Substitutions in a helical minibinder against an ImmA/IrrE metallo-endopeptidase

A tryptophan on a loop of the target, a bacterial ImmA/IrrE family metallo-endopeptidase, offered a broad aromatic surface to an 83-residue minibinder. All structures and outcomes described here were computed with a structural model, and remain plausible predictions that no experiment has checked.

Target sequence: MDELTAAIKARELVQRVDVNSIPVRVEPLLAALGCELKVDNDMDPHEAGYCLSKNGAHVIVVNGKDSPERQRFTTFHEMGHIDLKLPSEHAGSPSWSYNKRSANEICCDTYAAEILLPHRFFKPLVDSADIGMAALDNLSEKFEASVTATGSRFASTTNVPCAFVVSENGTVRYTVMSKALREARAWITRGIAVPSGSSTALIRNGQSVKGPQEIAADVWFNDWRRGGVLLEETRYLRNYDQTLTLLWFEDEEVPHESGSDNDEVDDEMGLKELDGILPWPGKRRRR

Starting binder sequence: MDEERDLIRKLEQSLEELELIDEYFDELIYRFREEVYQNGPLNPEDIKEFLKEWKNLLEYYDESLEKFEELKKEFERERRRRR

Modelled complex:
Amino acid sequence: MDELTAAIKARELVQRVDVNSIPVRVEPLLAALGCELKVDNDMDPHEAGYCLSKNGAHVIVVNGKDSPERQRFTTFHEMGHIDLKLPSEHAGSPSWSYNKRSANEICCDTYAAEILLPHRFFKPLVDSADIGMAALDNLSEKFEASVTATGSRFASTTNVPCAFVVSENGTVRYTVMSKALREARAWITRGIAVPSGSSTALIRNGQSVKGPQEIAADVWFNDWRRGGVLLEETRYLRNYDQTLTLLWFEDEEVPHESGSDNDEVDDEMGLKELDGILPWPGKRRRR
Amino acid sequence: MDEERDLIRKLEQSLEELELIDEYFDELIYRFREEVYQNGPLNPEDIKEFLKEWKNLLEYYDESLEKFEELKKEFERERRRRR
């Protein structure tokens, strides 16, 4: 199971239920999947929830001590286990093995995000928003989703060249690039330290920085030669030593290099060689 | 009419899905480029997984296109009945 398949299945459920308002109501989705939801106030604080299935009947149990927002996410995540037919990785870690989230858990997170932030309702609001942390807060409130989930989906949804960066303990954990940045081949290497010249680094070190700050794009983007100035806005979650960084170009367009398309041609030739191997419907996406 | 309005809504949703599949192709290509850029040539198992994802996406595209065409035929039939 891959994340794309998980997203598609979630979108199919949203369409089948004919979701017509935000925040998305849990009850119609539970009914469509034949699921009962229970809240357990005596659950281990380290557990978010789980699902049980027998004879085609499904019960989702969520931790009643979690915030309502977190209980909503957990409910949709467990719906992912049911709809995608993925085994639940219930709490109770093996004594010898711990670590990374499995591919199944990542798929269920993707499934939940697609339901929480449905494209039909989310994209028009993204397109009309002034990019920034205030927009993420407003959308987070409207959809009753976390700022982290909202920021990730904002970046993947916007037509503006925009990136959302999640860092933990001063290290970049993952990034989400908008279509415009992906087409421009902007890269942020996972696992790097937050750049020392960034306002993200300054805020983490205790400096008070208000609103978006200008930064040269090559501070964040690896091997970036197009120049240009990004706006950087950061939210520091001190309790978790986590920074949420939103990056976008001030002009809302990727800078062009003067007088040359050679970099695009070289990359396109590489992809054309791959196309000779891949079964594709014959239309090639171009910049 | 409720029937025509419902069909128009379904057509719009189906068209939106086709447009998003193009985005999924772009994202998959980007992930492939990023992996090669960061870690060098892919081993055979990585290539196999990428080709599997690509094939799954093609199948989804074909299914979505077929759904759109069937909805279009239904809409055209409904329009003819309203004369």

That tryptophan, W187, lay against Y30, R33, E34 and Y37 of the binder's first helix. Earlier in the same helix, L20 met target R11 and H119, and Y24 met target L4. The second helix reached target L4 and I8 as well as the target's proline-rich stretch from L278 to P281. Each variant was built on the baseline, meaning the best design so far, and compared with it.

The first variant, E23→I in the first helix, left predicted affinity about level. Binder E23 had only grazed target K179 and R182, so little charge pairing was at stake, and isoleucine merely brushed R182. Elsewhere, the binder gained packing against target L4 and Q15 but lost contacts with H119, changes that may have offset each other. The starting design remained the baseline.

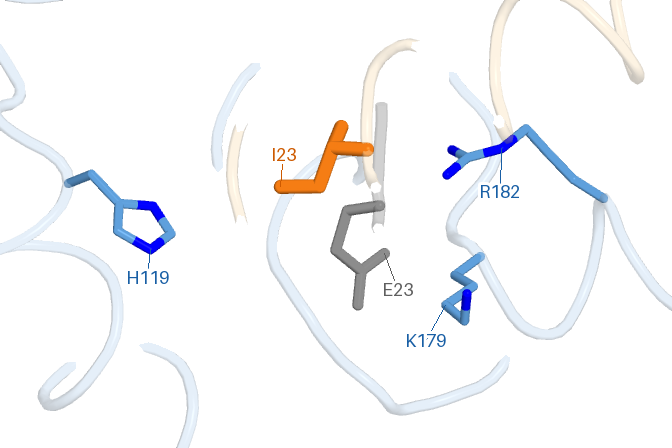
Binder E23→I near target H119, K179 and R182, with the old side chain in gray, the new one in orange and target residues in blue. Throughout, dashed lines are the polar contacts of just the one model drawn; a bond that most other predictions lack is treated as absent in the text.

Under L20→P and F32→L, both in the first helix, the predicted interface became far weaker. Binder L20 had rested against target R11 and H119, and binder F32 against target L274, but the variant could not be placed reliably on the target. Proline lacks the backbone hydrogen-bond donor that a helix needs, making it a plausible culprit, although the two effects were not separated. Both substitutions were discarded.

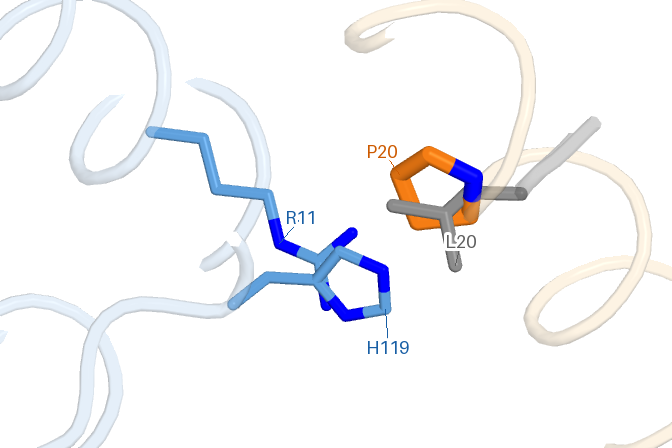
Binder L20→P beside target R11 and H119.

The sequence containing K67→Q, in the second helix, was predicted to bind about as tightly as the baseline. The lysine had just reached target Q15, and glutamine found no lasting partner. The binder shifted, gaining contacts with target Q15 and T189 through other residues while losing some with H119 and K179. The substitution was not kept.

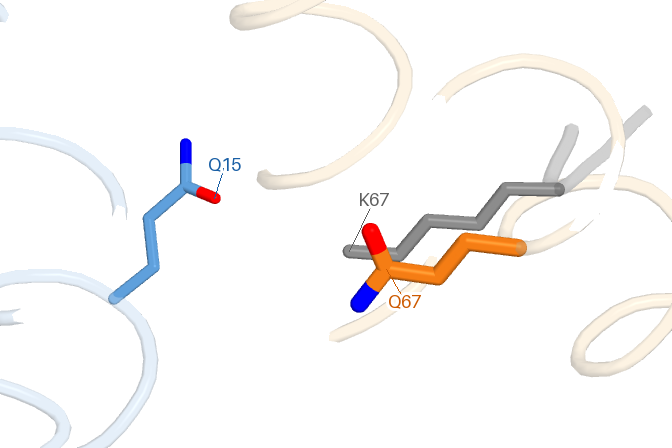
Binder K67→Q with target Q15.

With L20→D alone, predicted affinity fell sharply. Leucine's packing against target R11 and H119 gave way to a complex with no dependable arrangement. A nearby arginine might seem to invite an acid, but aspartate is shorter, costly to shield from water and less comfortable in a helix. Together with the proline variant, this suggested that position 20 needed a nonpolar, helix-friendly side chain. Leucine stayed.

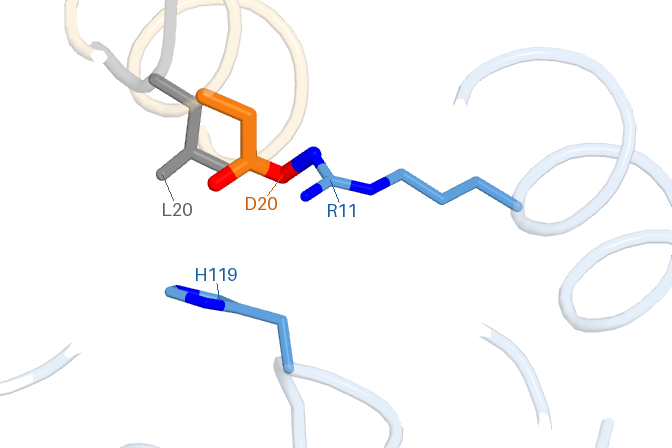
Binder L20→D beside target R11 and H119.

Under W54→Y, in the second helix, the modelled interface became stronger. The tryptophan had covered target L278, P279 and W280 and hydrogen-bonded to the P279 backbone, whereas tyrosine kept only the L278 contact in this variant. The binder also moved, bringing its L20 and I21 onto target L4 and its Q13 onto target Q15, at the expense of contacts with target R11 and H119. The smaller ring may have allowed better overall seating, since the local contacts did not explain the gain. This variant became the baseline.

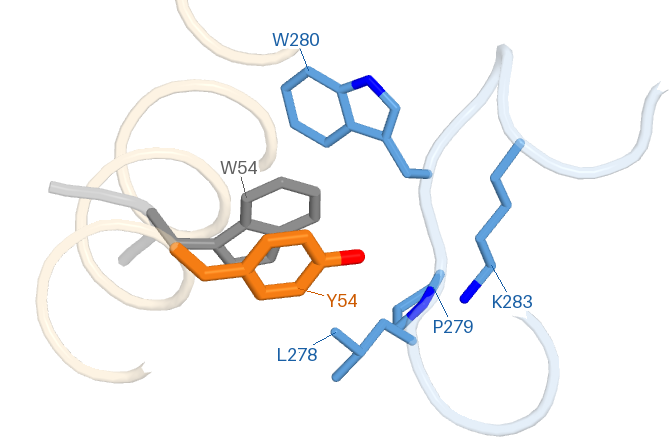
Binder W54→Y among target L278, P279, W280 and K283.

The sequence containing L51→A, one turn away, bound with much the same predicted tightness. Leucine had made glancing contact with target L274, and alanine did the same with target L278. The larger side chain had apparently contributed little, and the baseline was unchanged.

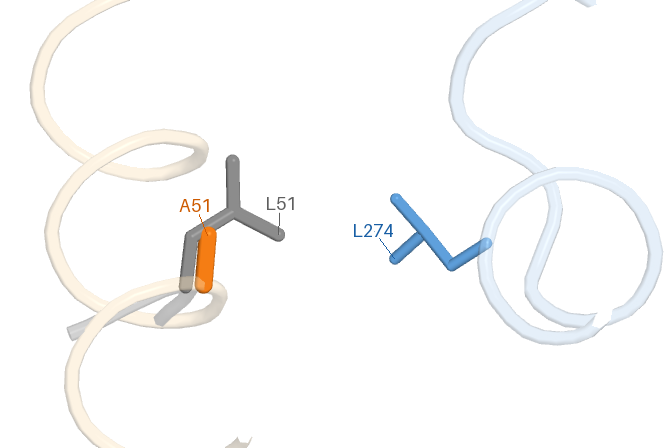
Binder L51→A near target L274.

Pairing D26→S with F32→I in the first helix moved predicted affinity up. Binder D26 had sat near the like charge of target E183, while the neutral serine nestled against target K179 and hydrogen-bonded to R182. At position 32, isoleucine only skimmed target L271, where phenylalanine had packed, and binder R33 regained contact with target W187. Trading repulsion for a hydrogen bond was a reasonable explanation, but neither substitution was tested alone. Both entered the baseline.

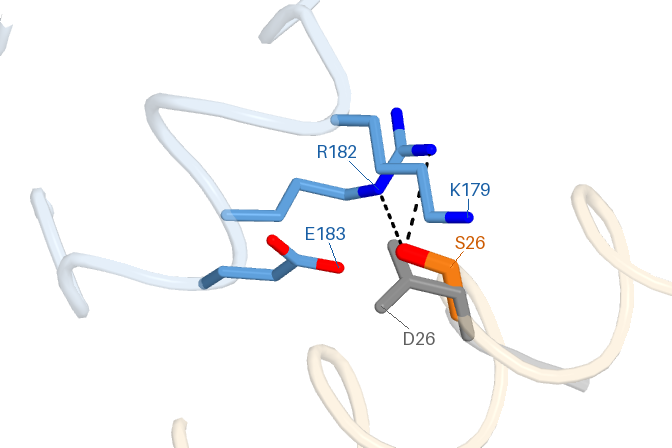
Binder D26→S with target K179, R182 and E183.

Under Y24→L and E34→V, also in the first helix, the computed interface weakened greatly. Binder Y24 had lain against target E3 and L4 and hydrogen-bonded to the E3 backbone; leucine retained only L4. Valine still touched target W187, as glutamate had, but neighboring binder R33 lost its hold on that ring. The missing tyrosine ring and hydroxyl may have mattered, as may valine's poorer fit in a helix. The pair was dropped with the cause unresolved.

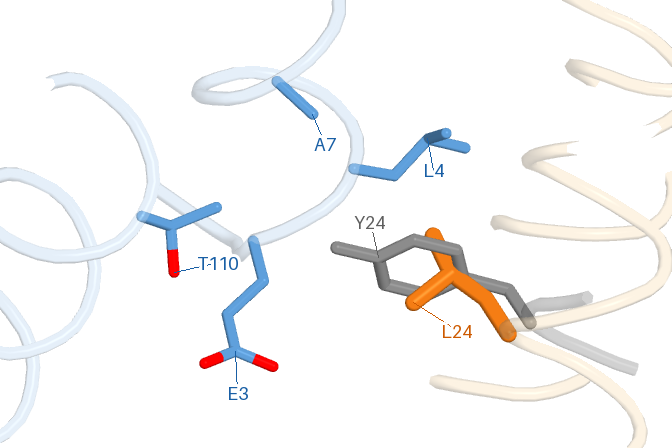
Binder Y24→L among target E3, L4, A7 and T110.

The sequence containing Y37→R, near the end of the first helix, was expected to bind about as well as the baseline. Tyrosine had packed against target W187, N222 and D223, hydrogen-bonding to the latter two. Arginine preserved the W187 contact and formed salt bridges with target D223 and E268, while packing against target L278 and W280 was lost elsewhere. New salt bridges thus brought no net benefit, and Y37 was retained.

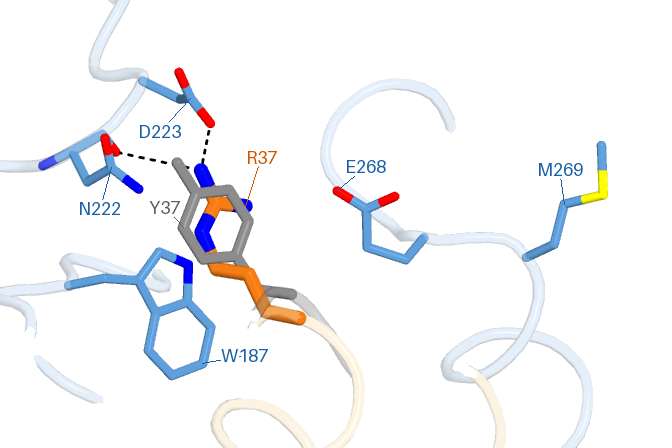
Binder Y37→R with target W187, N222, D223, E268 and M269.

For E19→D, in the first helix, predicted affinity was essentially flat. Glutamate had lightly touched target H119, and the shorter aspartate kept the charge but made no consistent contact. So marginal an interaction was presumably cheap to lose. The baseline stood.

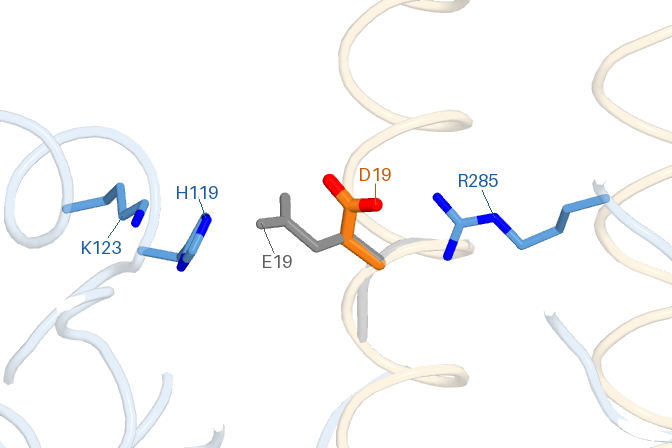
Binder E19→D near target H119, K123 and R285.

Under L65→M, in the second helix, the predicted interface became neither clearly stronger nor weaker. Neither side chain engaged the target steadily. Packing elsewhere was gained at target A7 and lost at L278 and W280, with no evident net effect, and the methionine was not carried forward.

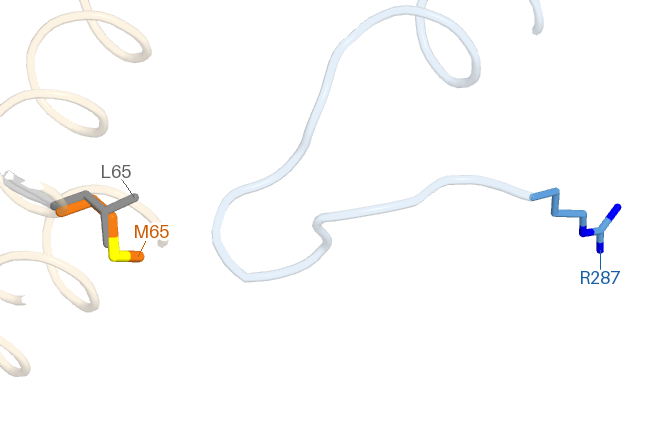
Binder L65→M with target R287.

The sequence containing L57→Y, also in the second helix, was predicted to bind the target more tightly. In the baseline, leucine had scarcely reached target L4, whereas tyrosine lay against both D2 and L4. The longer aromatic side chain probably filled space beside the target's amino terminus. Binder E16 also gained a salt bridge to target R11 and packing against R120, and binder Q13 a backbone hydrogen bond to R11, although some contacts, including the salt bridge from binder E23 to target R182, were lost. This variant became the baseline.

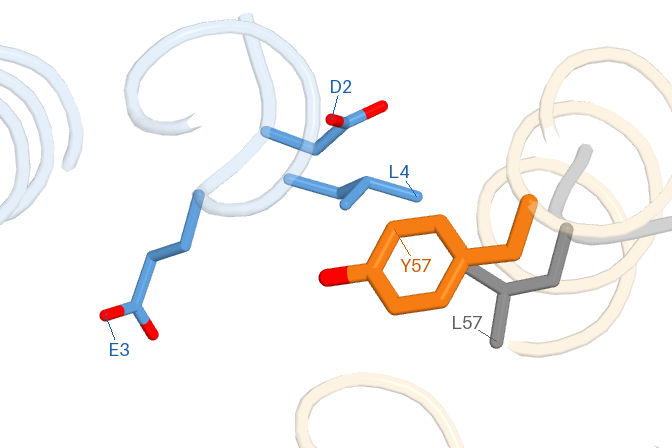
Binder L57→Y beside target D2, E3 and L4.

Combining R33→Q in the first helix with Y60→W in the second sent predicted affinity down. Despite the nearby positive charge of target R185, binder R33 had leaned on target W187 and paired with D275. Binder Y60 had fitted against target L4, T5 and I8, with a hydrogen bond to T5. Neither replacement held a stable contact, and the binder shifted, losing interactions with target R11 and R120. Either substitution could have been responsible, and neither was kept.

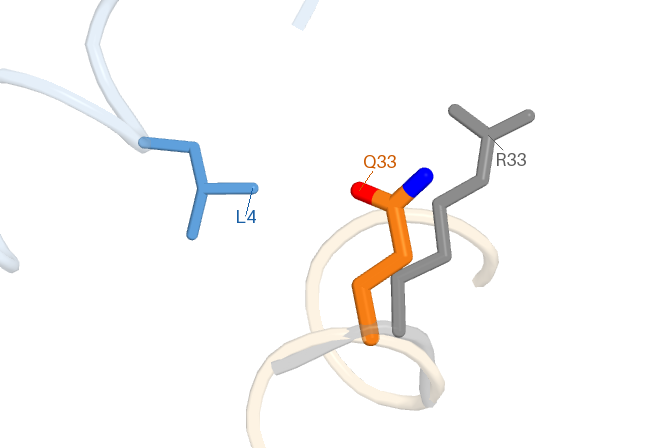
Binder R33→Q, with the old binder overlaid on the new pose and target L4 drawn.

Under Y37→R, now tried on the baseline carrying Y57, the modelled interface stayed about as strong. Arginine again lay against target W187 and exchanged tyrosine's hydrogen bonds to target N222 and D223 for a salt bridge with D223. Binder Y30 and R33 lost their packing against W187, perhaps cancelling any benefit. Tyrosine remained.

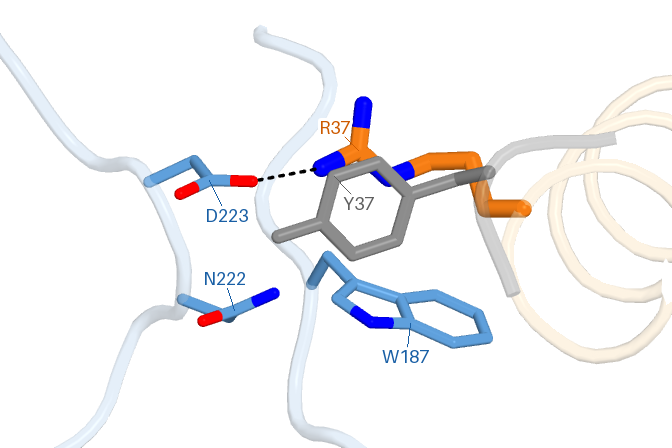
Binder Y37→R beside target W187, N222 and D223.

The sequence containing K10→E, early in the first helix, bound with roughly unchanged tightness in the prediction. Neither lysine nor glutamate had a persistent target partner, which probably explained why reversing the charge mattered so little. The substitution was not adopted.

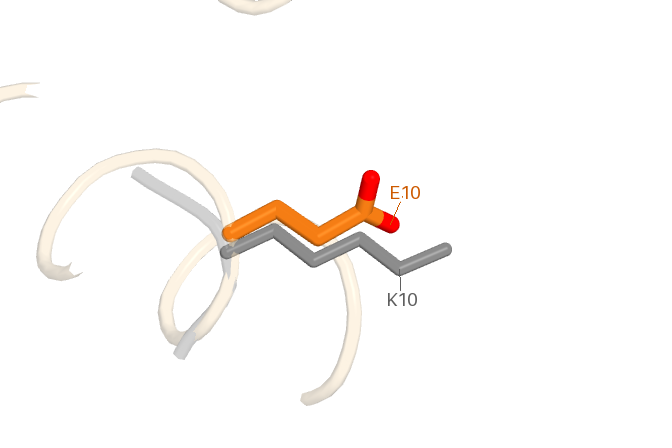
Binder K10→E, with no target residue close enough to be drawn.

The best design overall carried W54→Y, D26→S, F32→I and L57→Y. It was predicted to bind far better than the starting design, and its interface was modelled with confidence.

Final binder sequence: MDEERDLIRKLEQSLEELELIDEYFSELIYRIREEVYQNGPLNPEDIKEFLKEYKNYLEYYDESLEKFEELKKEFERERRRRR

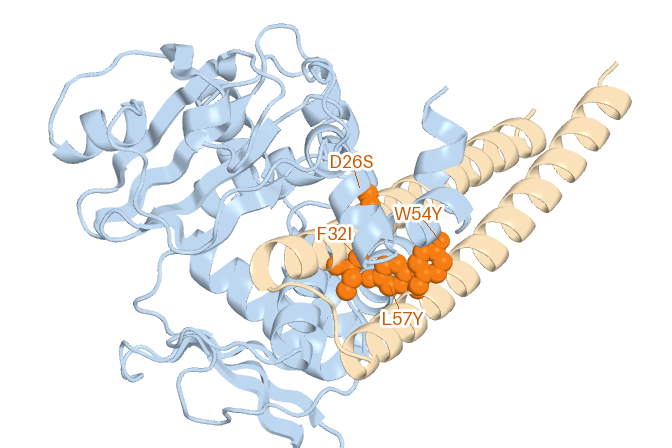
The whole final complex, with the target in pale blue, the binder in pale orange and side chains that differ from the start as orange spheres.

Taken together, the predictions favored a binder that covered the target's amino-terminal helix, especially L4, with tyrosines at positions 24, 57 and 60, supported by I21. Only Y57 was isolated by a single substitution; the case for Y24 and Y60 rested on their contacts and on paired substitutions. Leucine suited binder position 20, beside target H119, and tyrosine was preferred to tryptophan at position 54, against target L278 and P279. Around target W187, the favored design kept Y30, R33, E34 and Y37, although arginine served about equally at 37, perhaps because it too combined a packing surface with a polar tip. A small, neutral hydrogen-bonding residue at binder position 26, introduced together with isoleucine at 32, fitted the mixed charges of target K179, R182 and E183.

The predictions argued against aspartate, and probably proline, at binder position 20, and against the pairs Y24→L with E34→V and R33→Q with Y60→W. The substitutions tried at binder positions 10, 19, 23, 51, 65 and 67, where contact was faint or absent at the time, offered no clear predicted gain.